Researcher: The target is an iron-only hydrogenase system regulator from Anaerofustis, possibly one domain of it: MRIAVVSMVLDDPTSVQKEVNEVIGSYKDIIKGRMGVPLPDEDVSIISIAVVGEVDMINAFTGRLGKIPNVQVKTSFSKKEI

The starting antibody Fv, with heavy (HC) and light (LC) chains each numbered sequentially, is: VH: QVQLQESGPGLVKPSETLSLTCTVSGGSMSSTDVTWTWIRQSPGKGLEWIGHIFSDGFAIYNPSLKSRLTISIDTSKTQFSLKLSSVTAADTAIYYCVRRRFSDRIDIWGQGTMVTVSS VL: DIQMTQSPSSLSASVGDRVTITCQASQDIVDFLNWYQQKPGKAPKLLIYDAKKLATGVPSRFSGSGSGTDFTFTISSLQPEDIATYFCQHLYDALWAFGGGTKVEIK

The predicted pose of the binder on its target:
């Protein structure tokens, strides 16, 4: 099991928000917390998600998110294994 | 015991579509704890990841191949497939299908099938 | 995309020698690195996962070390059946990449 933060920047969030939320919902078992900050004047949204799961499951999650156009995804892993 | 076997034509003409099937025996393809993966190995080159597909049909492709690539899964037939369009000599390789289980990190590889792109 | 640089591309050693192979990642991949063995005419076989962990049934003469960007694979006492090509692979994300391989021969 690994601990990570998955950070996203959504350019044009109205066009992609539903698809992003569907992917997040499909991986709820690894999600421990979520923070979102809409920046409507800039047409951008920021989402950070705390995850705990097997590395391959986290990578499946981020791989699905990364396929969505206008979504930038970065993952920061803890060095600790649990 | 799960086994994977690649099948398809060994010779494909340039500009045509390469089509391969991986048949899975000794287990199901319905688990969400695995990826179904295509990897190729060209003569004198290393291994190259082609793409993944999950049991729900979602696929992730190597960006260098994405424009020519389709990976599909049929869980009722216990098969997943690869189609690569507009092939050239650079697509000549041994093609492997692979299952990676997330929970125990076990990889299962097929035997590989040689595909030659030639006139 | 994350690139893996593996060295050497080939080596020859005697039975009983210590063999060392290295991989370098283009960015920090923590310890998300596998080592594979590919014997002639066969598909690759997983030996080491998470940089250091032995896969089930793999002899203890095989080991891995490192984290971050620099990783080492070691055969403590080379055996005749270890003639193979060895590859590293990162699993930092779903976009897998392999090292170029190291062909190990007995001299």
């Amino acid at each position: 099991m690994r601990i990570a933060v998955v950070s996203m920047v959504l350019d044009d969030p109205t066009s992609v928000q539903k698809e992003v939320n569907e992917v997040i919902g499909s991986y709820k078992d690894i999600i421990k917390g979520r923070m979102g900050v809409p920046l409507p004047d800039e047409d951008v949204s920021i989402i950070s998600i705390a995850v705990v799961g097997e590395v391959d499951m986290i990578n499946a999650f981020t791989g699905r998110l990364g396929k969505i156009p206008n979504v930038q995804v970065k993952t920061s892993f803890s060095k600790k294994e649990i | 015991q799960v086994q994977l076997q690649e099948s398809g034509p060994g010779l494909v003409k340039p500009s045509e579509t390469l089509s391969l099937t991986c048949t899975v025996s000794g287990g199901s393809m319905s688990s969400t704890d695995v990826t179904w993966t295509w990897i190729r190995q060209s003569p004198g080159k290393g291994l190259e990841w082609i793409g993944h597909i999950f049991s729900d049909g979602f696929a992730i492709y190597n960006p260098s191949l994405k424009s020519r690539l389709t990976i599909s899964i049929d869980t009722s037939k216990t098969q997943f497939s690869l189609k690569l369009s507009s092939v050239t000599a650079a697509d000549t390789a041994i093609y492997y299908c692979v299952r990676r289980r997330f929970s125990d990190r076990i990889d299962i590889w097929g035997q590989g099938t040689m595909v030659t792109v030639s006139s | 995309d994350i690139q893996m640089t593996q060295s050497p591309s080939s080596l020859s050693a005697s039975v009983g020698d210590r063999v060392t192979i290295t991989c370098q990642a283009s960015q920090d991949i923590v310890d998300f690195l596998n080592w594979y063995q590919q014997k002639p005419g066969k598909a690759p076989k997983l030996l080491i996962y998470d940089a250091k962990k032995l896969a089930t049934g793999v002899p203890s003469r095989f080991s891995g070390s490192g984290s971050g960007t620099d990783f080492t694979f070691t055969i403590s006492s080379l055996q005749p059946e270890d003639i193979a090509t060895y590859f590293c692979q990162h699993l930092y994300d779903a976009l897998w990449a392999f090292g170029g391989g190291t062909k190990v021969e007995i001299k």

Where do they meet?

Modeller: Along the target's helix from V55 to K67, and beside it at R2, F77 and E81. All structures and outcomes here are predicted by computer, not measured.

Researcher: What do the replacements HC I60A and LC Y92L do?

Modeller: I60 rests on target G63, while Y92 lies against target F77 and hydrogen-bonds to the target's T75 backbone. Predicted affinity decreases sharply, and no reliable pose emerges. Either replacement could be responsible.

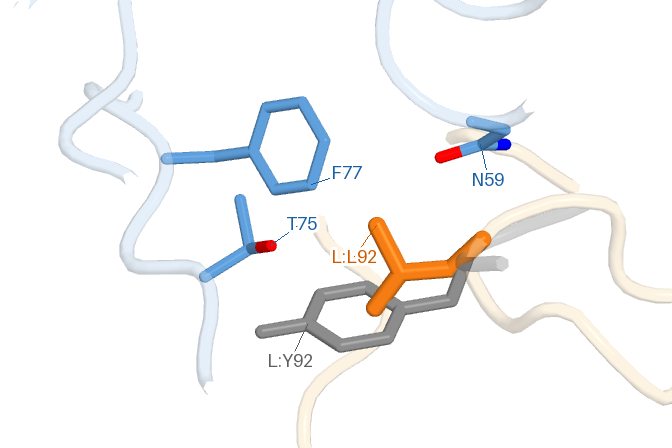
LC Y92L overlaid on the parent's pose near target N59, T75 and F77, with old side chain gray, new orange and target blue. Dashes in these pictures mark polar contacts in a single prediction; the text counts only contacts that most of the models share.

Researcher: And LC Y92V with LC D93T?

Modeller: Besides tyrosine's contacts, D93 grazes target N59. The modelled interface improves, making this variant the parent. V92 still covers F77 and T93 still grazes N59, so the T75 bond seems dispensable.

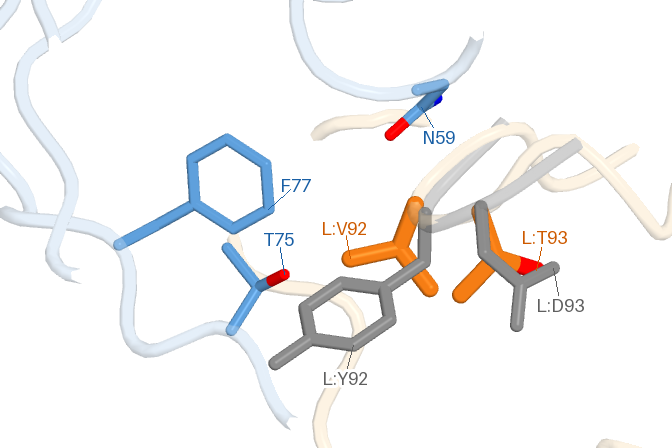
LC Y92V and D93T with target N59, T75 and F77.

Researcher: What about HC T32K and LC L91S?

Modeller: T32 brushes target M57, and L91's backbone bonds to target N59. Computed binding goes up, and both carry forward. S91 keeps that bond, K32 reaches the target's S26 backbone, and HC R105 pairs with target D56, though HC R100 packs less there. The added polar contacts may explain the gain.

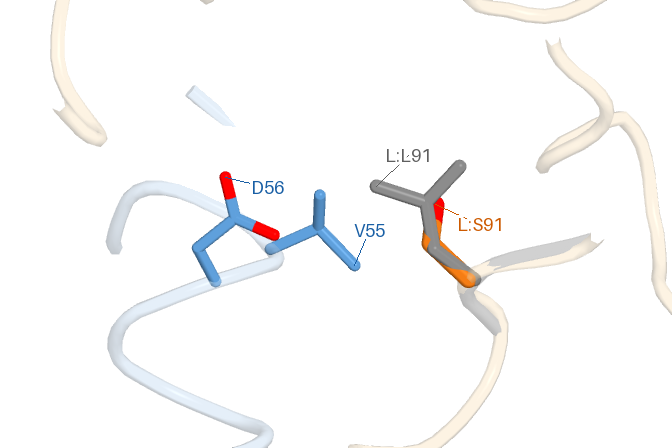
LC L91S with target V55 and D56.

Researcher: Suppose HC F58L joins LC V92L?

Modeller: F58 lies along target R64 and K67, and V92 against F77. The predicted effect is negative. Both leucines keep those partners, and L92 adds a backbone bond to N59, so contacts don't explain it. Perhaps a flat ring suits those long basic side chains better.

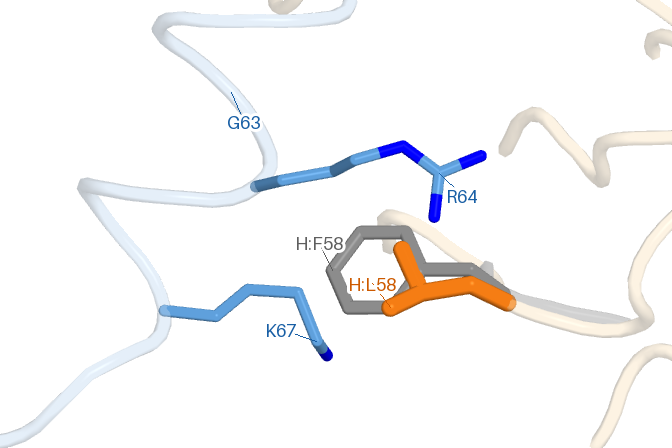
HC F58L with target G63, R64 and K67.

Researcher: How do HC K32P, F54H and R100K fare?

Modeller: K32 bonds to target S26, F54 covers target A60, and R100 forms a salt bridge with target D56. The modelled interface deteriorates badly. P32 cannot donate a hydrogen bond, H54 only skims the helix, and both K100 and HC R105 leave target D56. Losing so many anchors probably matters.

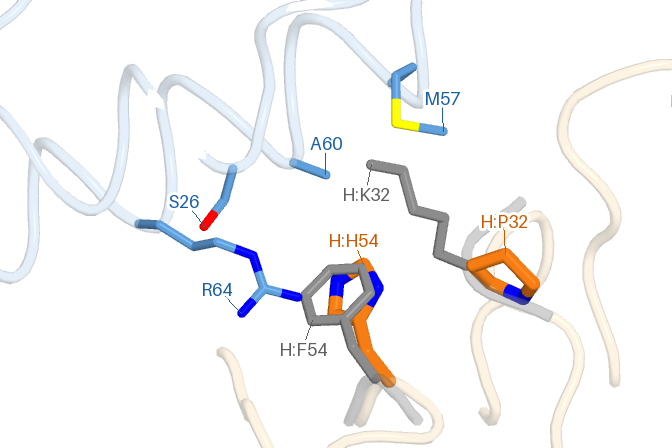
HC F54H and K32P with target S26, M57, A60 and R64.

Researcher: And HC K32R, F54L and F102S?

Modeller: K32 and F54 sit as before, and F102 packs against target D56 and M57. Predicted affinity holds steady, so the parent stays. R32 keeps S26 and adds target Y27, M57 and a salt bridge to D29, possibly offsetting L54's looser fit and S102's loss of M57.

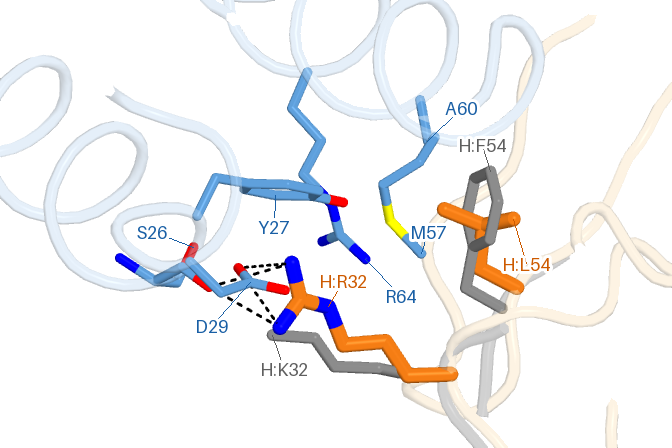
HC K32R and F54L with target S26, Y27, D29, M57, A60 and R64.

Researcher: What if HC R100K comes with LC F32L?

Modeller: R100 pairs with target D56, and F32 contacts target R2, V55 and F77. Computed binding is essentially unchanged, and neither is kept. Lysine preserves the salt bridge. Leucine gives up R2 but covers V55 and F77, suggesting that the nonpolar contacts matter more.

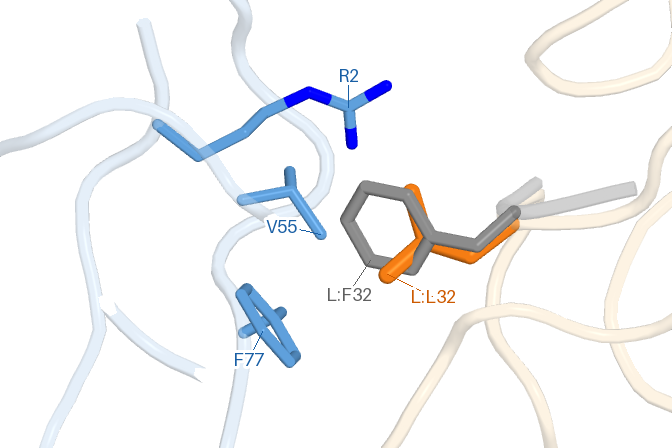
LC F32L with target R2, V55 and F77.

Researcher: How about HC K32Y and R100N?

Modeller: The old residues engage target S26 and D56, respectively. This is expected to hurt greatly, and the complex cannot be placed with confidence. Both positive charges go, and short, neutral asparagine cannot form the salt bridge, a plausible cause.

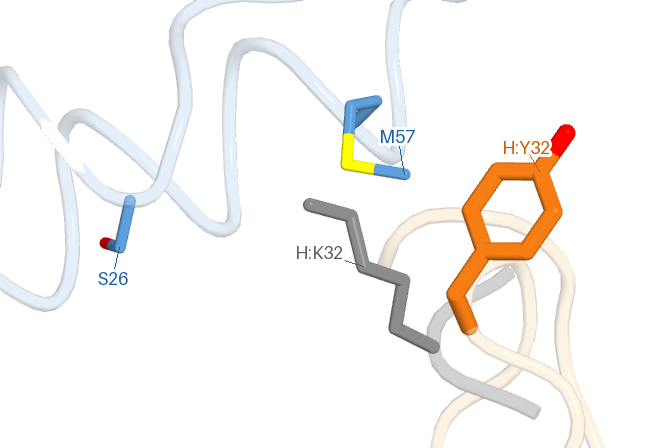
HC K32Y overlaid on the parent's pose, with target S26 and M57.

Researcher: And HC D56A with LC S91G?

Modeller: The antibody's D56 pairs with target R64, and S91's backbone bonds to N59. Predicted affinity decreases steeply, leaving no trustworthy pose. Alanine removes a complementary charge, while glycine may loosen the LC loop.

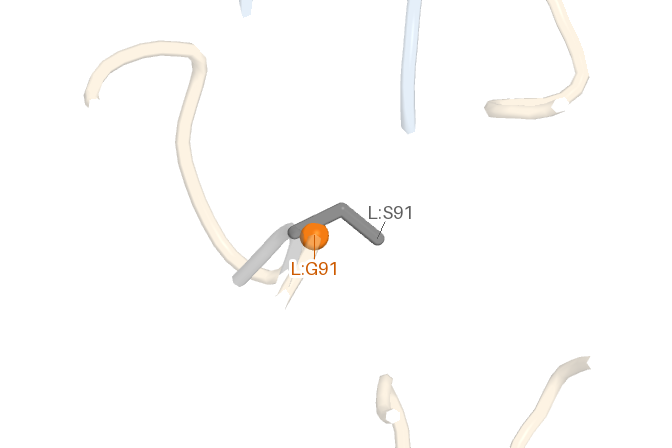
LC S91G overlaid on the parent's pose, with no target residue close enough to draw.

Researcher: What happens with HC I60G and LC F32Q?

Modeller: I60 meets target G63, and F32 meets R2, V55 and F77. The predicted effect is strongly negative, with the pose uncertain. Glycine offers no side chain for packing, and polar glutamine probably suits the V55 and F77 patch poorly.

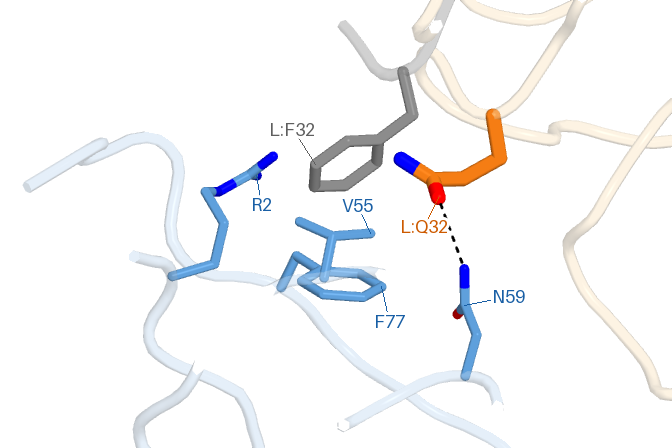
LC F32Q with target R2, V55, N59 and F77.

Researcher: And HC I60D with F102L?

Modeller: These start against target G63 and target D56 and M57, respectively. Computed binding goes down. L102 keeps both partners, but D60 hardly reaches G63, HC R105 loses its salt bridge, and LC A94 slips from N59. Aspartate may be a poor substitute for nonpolar packing.

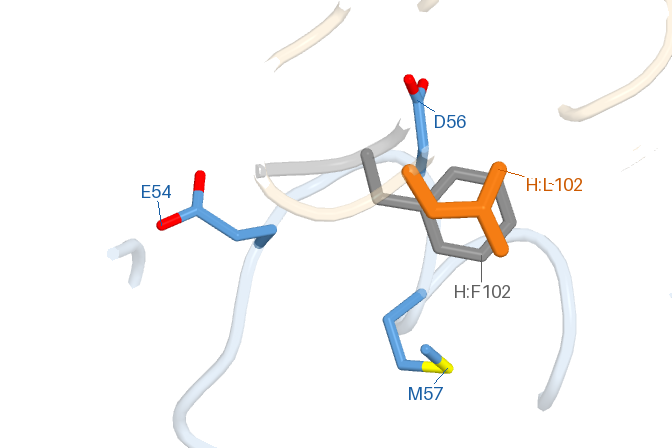
HC F102L with target E54, D56 and M57.

Researcher: What of HC F102N with LC S91G?

Modeller: F102 covers target D56 and M57, and S91 holds N59. The modelled interface deteriorates severely, without a dependable pose. Position 102 accepts polar serine in another combination, so suspicion falls on G91, shared with an earlier collapse, though nothing isolates it.

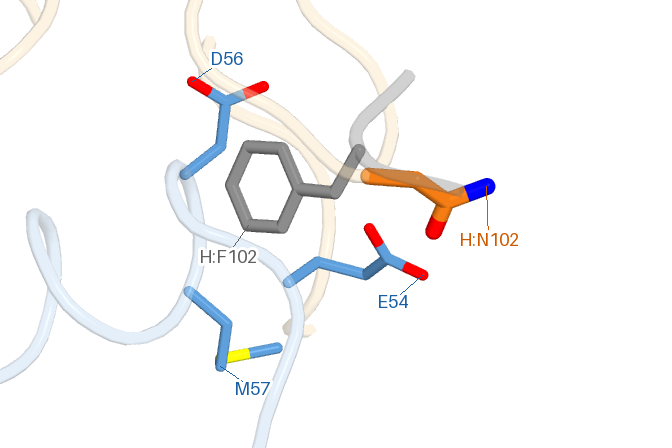
HC F102N overlaid on the parent's pose, with target E54, D56 and M57.

Researcher: How do HC T35L, R100K and D107G do?

Modeller: Only R100 has a stable contact, with target D56. Predicted affinity increases, and this becomes the parent. K100 keeps the bridge, L35 brushes target D56, and LC V92 gains a backbone bond to N59. Meanwhile HC A59, I60 and R105 lose their hold on target K67, G63 and D56. G107 stays off the target, so the benefit may be indirect, through loop shape.

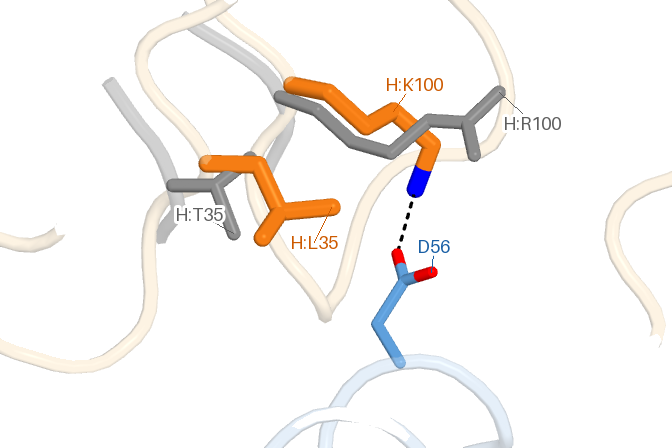
HC R100K and T35L with target D56.

Researcher: And HC A59T with LC F32L?

Modeller: A59 now just grazes target K67, while F32 has its usual partners. The predicted effect is neutral, so the parent stands. T59 hydrogen-bonds to K67, but L32 drops R2 and LC V92 loses N59, perhaps an even trade.

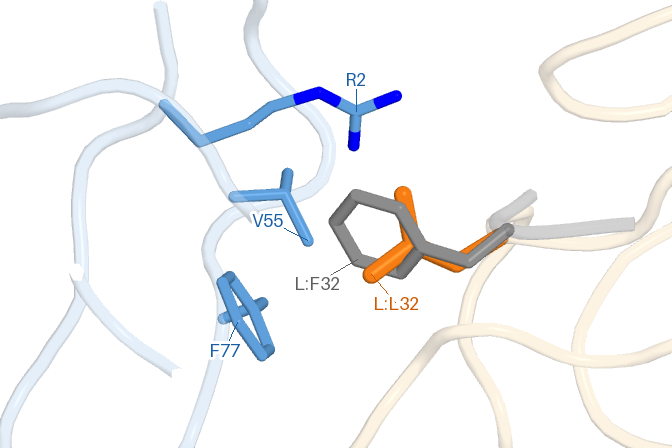
LC F32L with target R2, V55 and F77.

Researcher: What about HC L35I, F54H and I106D?

Modeller: L35 brushes target D56, F54 covers A60, and I106 has no lasting target contact. The combination is expected to hurt. I35 loses its contact and D106 makes none, yet H54 keeps A60 and the G63 and K67 contacts return. Contacts explain little, but a charge at 106 might disturb the antibody's own packing.

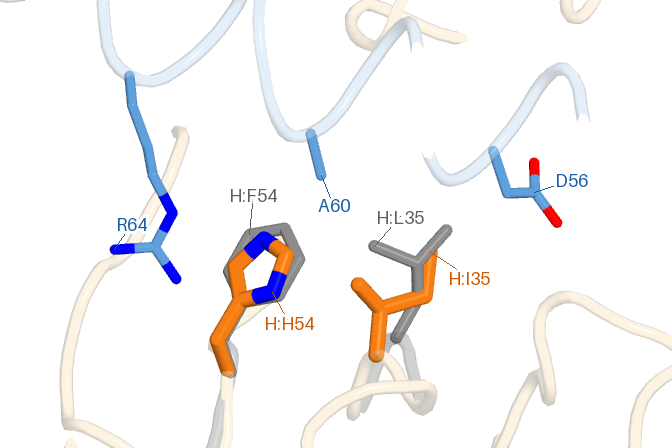
HC F54H and L35I with target D56, A60 and R64.

Researcher: And LC F32L with A94P?

Modeller: F32 contacts target R2, V55 and F77, and A94 skims N59. Computed binding stays level, and neither is adopted. L32 again keeps V55 and F77, P94 packs against N59, and the backbone bond to N59 passes from LC V92 to T93, apparently an equivalent arrangement.

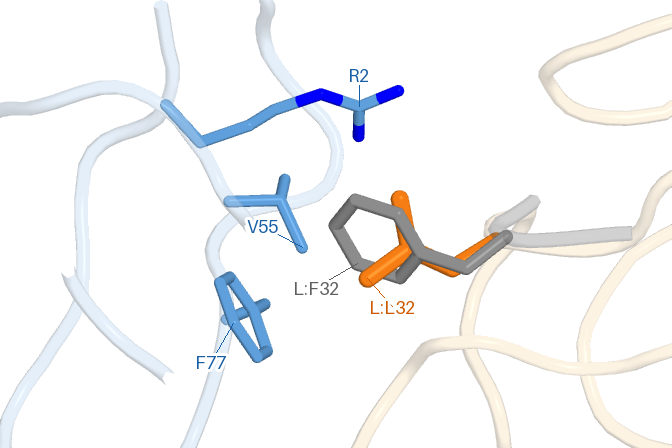
LC F32L beside target R2, V55 and F77.

Researcher: Which design is best overall?

Modeller: The one with HC T32K, T35L, R100K and D107G, and LC L91S, Y92V and D93T. Its modelled interface is confident and greatly improved over the start: VH: QVQLQESGPGLVKPSETLSLTCTVSGGSMSSKDVLWTWIRQSPGKGLEWIGHIFSDGFAIYNPSLKSRLTISIDTSKTQFSLKLSSVTAADTAIYYCVRKRFSDRIGIWGQGTMVTVSS VL: DIQMTQSPSSLSASVGDRVTITCQASQDIVDFLNWYQQKPGKAPKLLIYDAKKLATGVPSRFSGSGSGTDFTFTISSLQPEDIATYFCQHSVTALWAFGGGTKVEIK

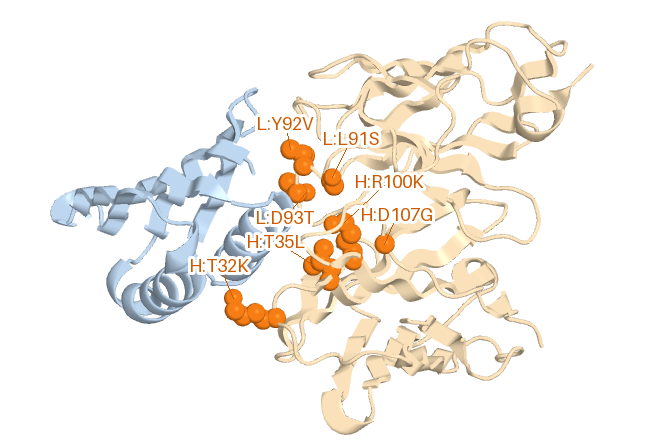
The whole final complex, target pale blue and antibody pale orange, with changed side chains as orange spheres.

Researcher: What does this target want from a binder?

Modeller: The predictions favor complementary charges around nonpolar packing. HC 100 supplies lysine or arginine for target D56, and HC D56 meets target R64. LC D31 and D50 pair with target R2, and LC K53 with E81. HC F54, F58 and F102 cover the helix, although smaller residues at 54 and 102 are tolerated alongside HC R32. Target V55 and F77 suit phenylalanine or leucine at LC 32, with valine at LC 92, while target N59 takes backbone bonds from LC 91 and 92.

They disfavor removing the charge at HC 56 or 100, histidine at HC 54, small or acidic residues at HC 60, and LC Q32, G91 or L92. Every variant combines replacements, so these individual preferences remain inferences.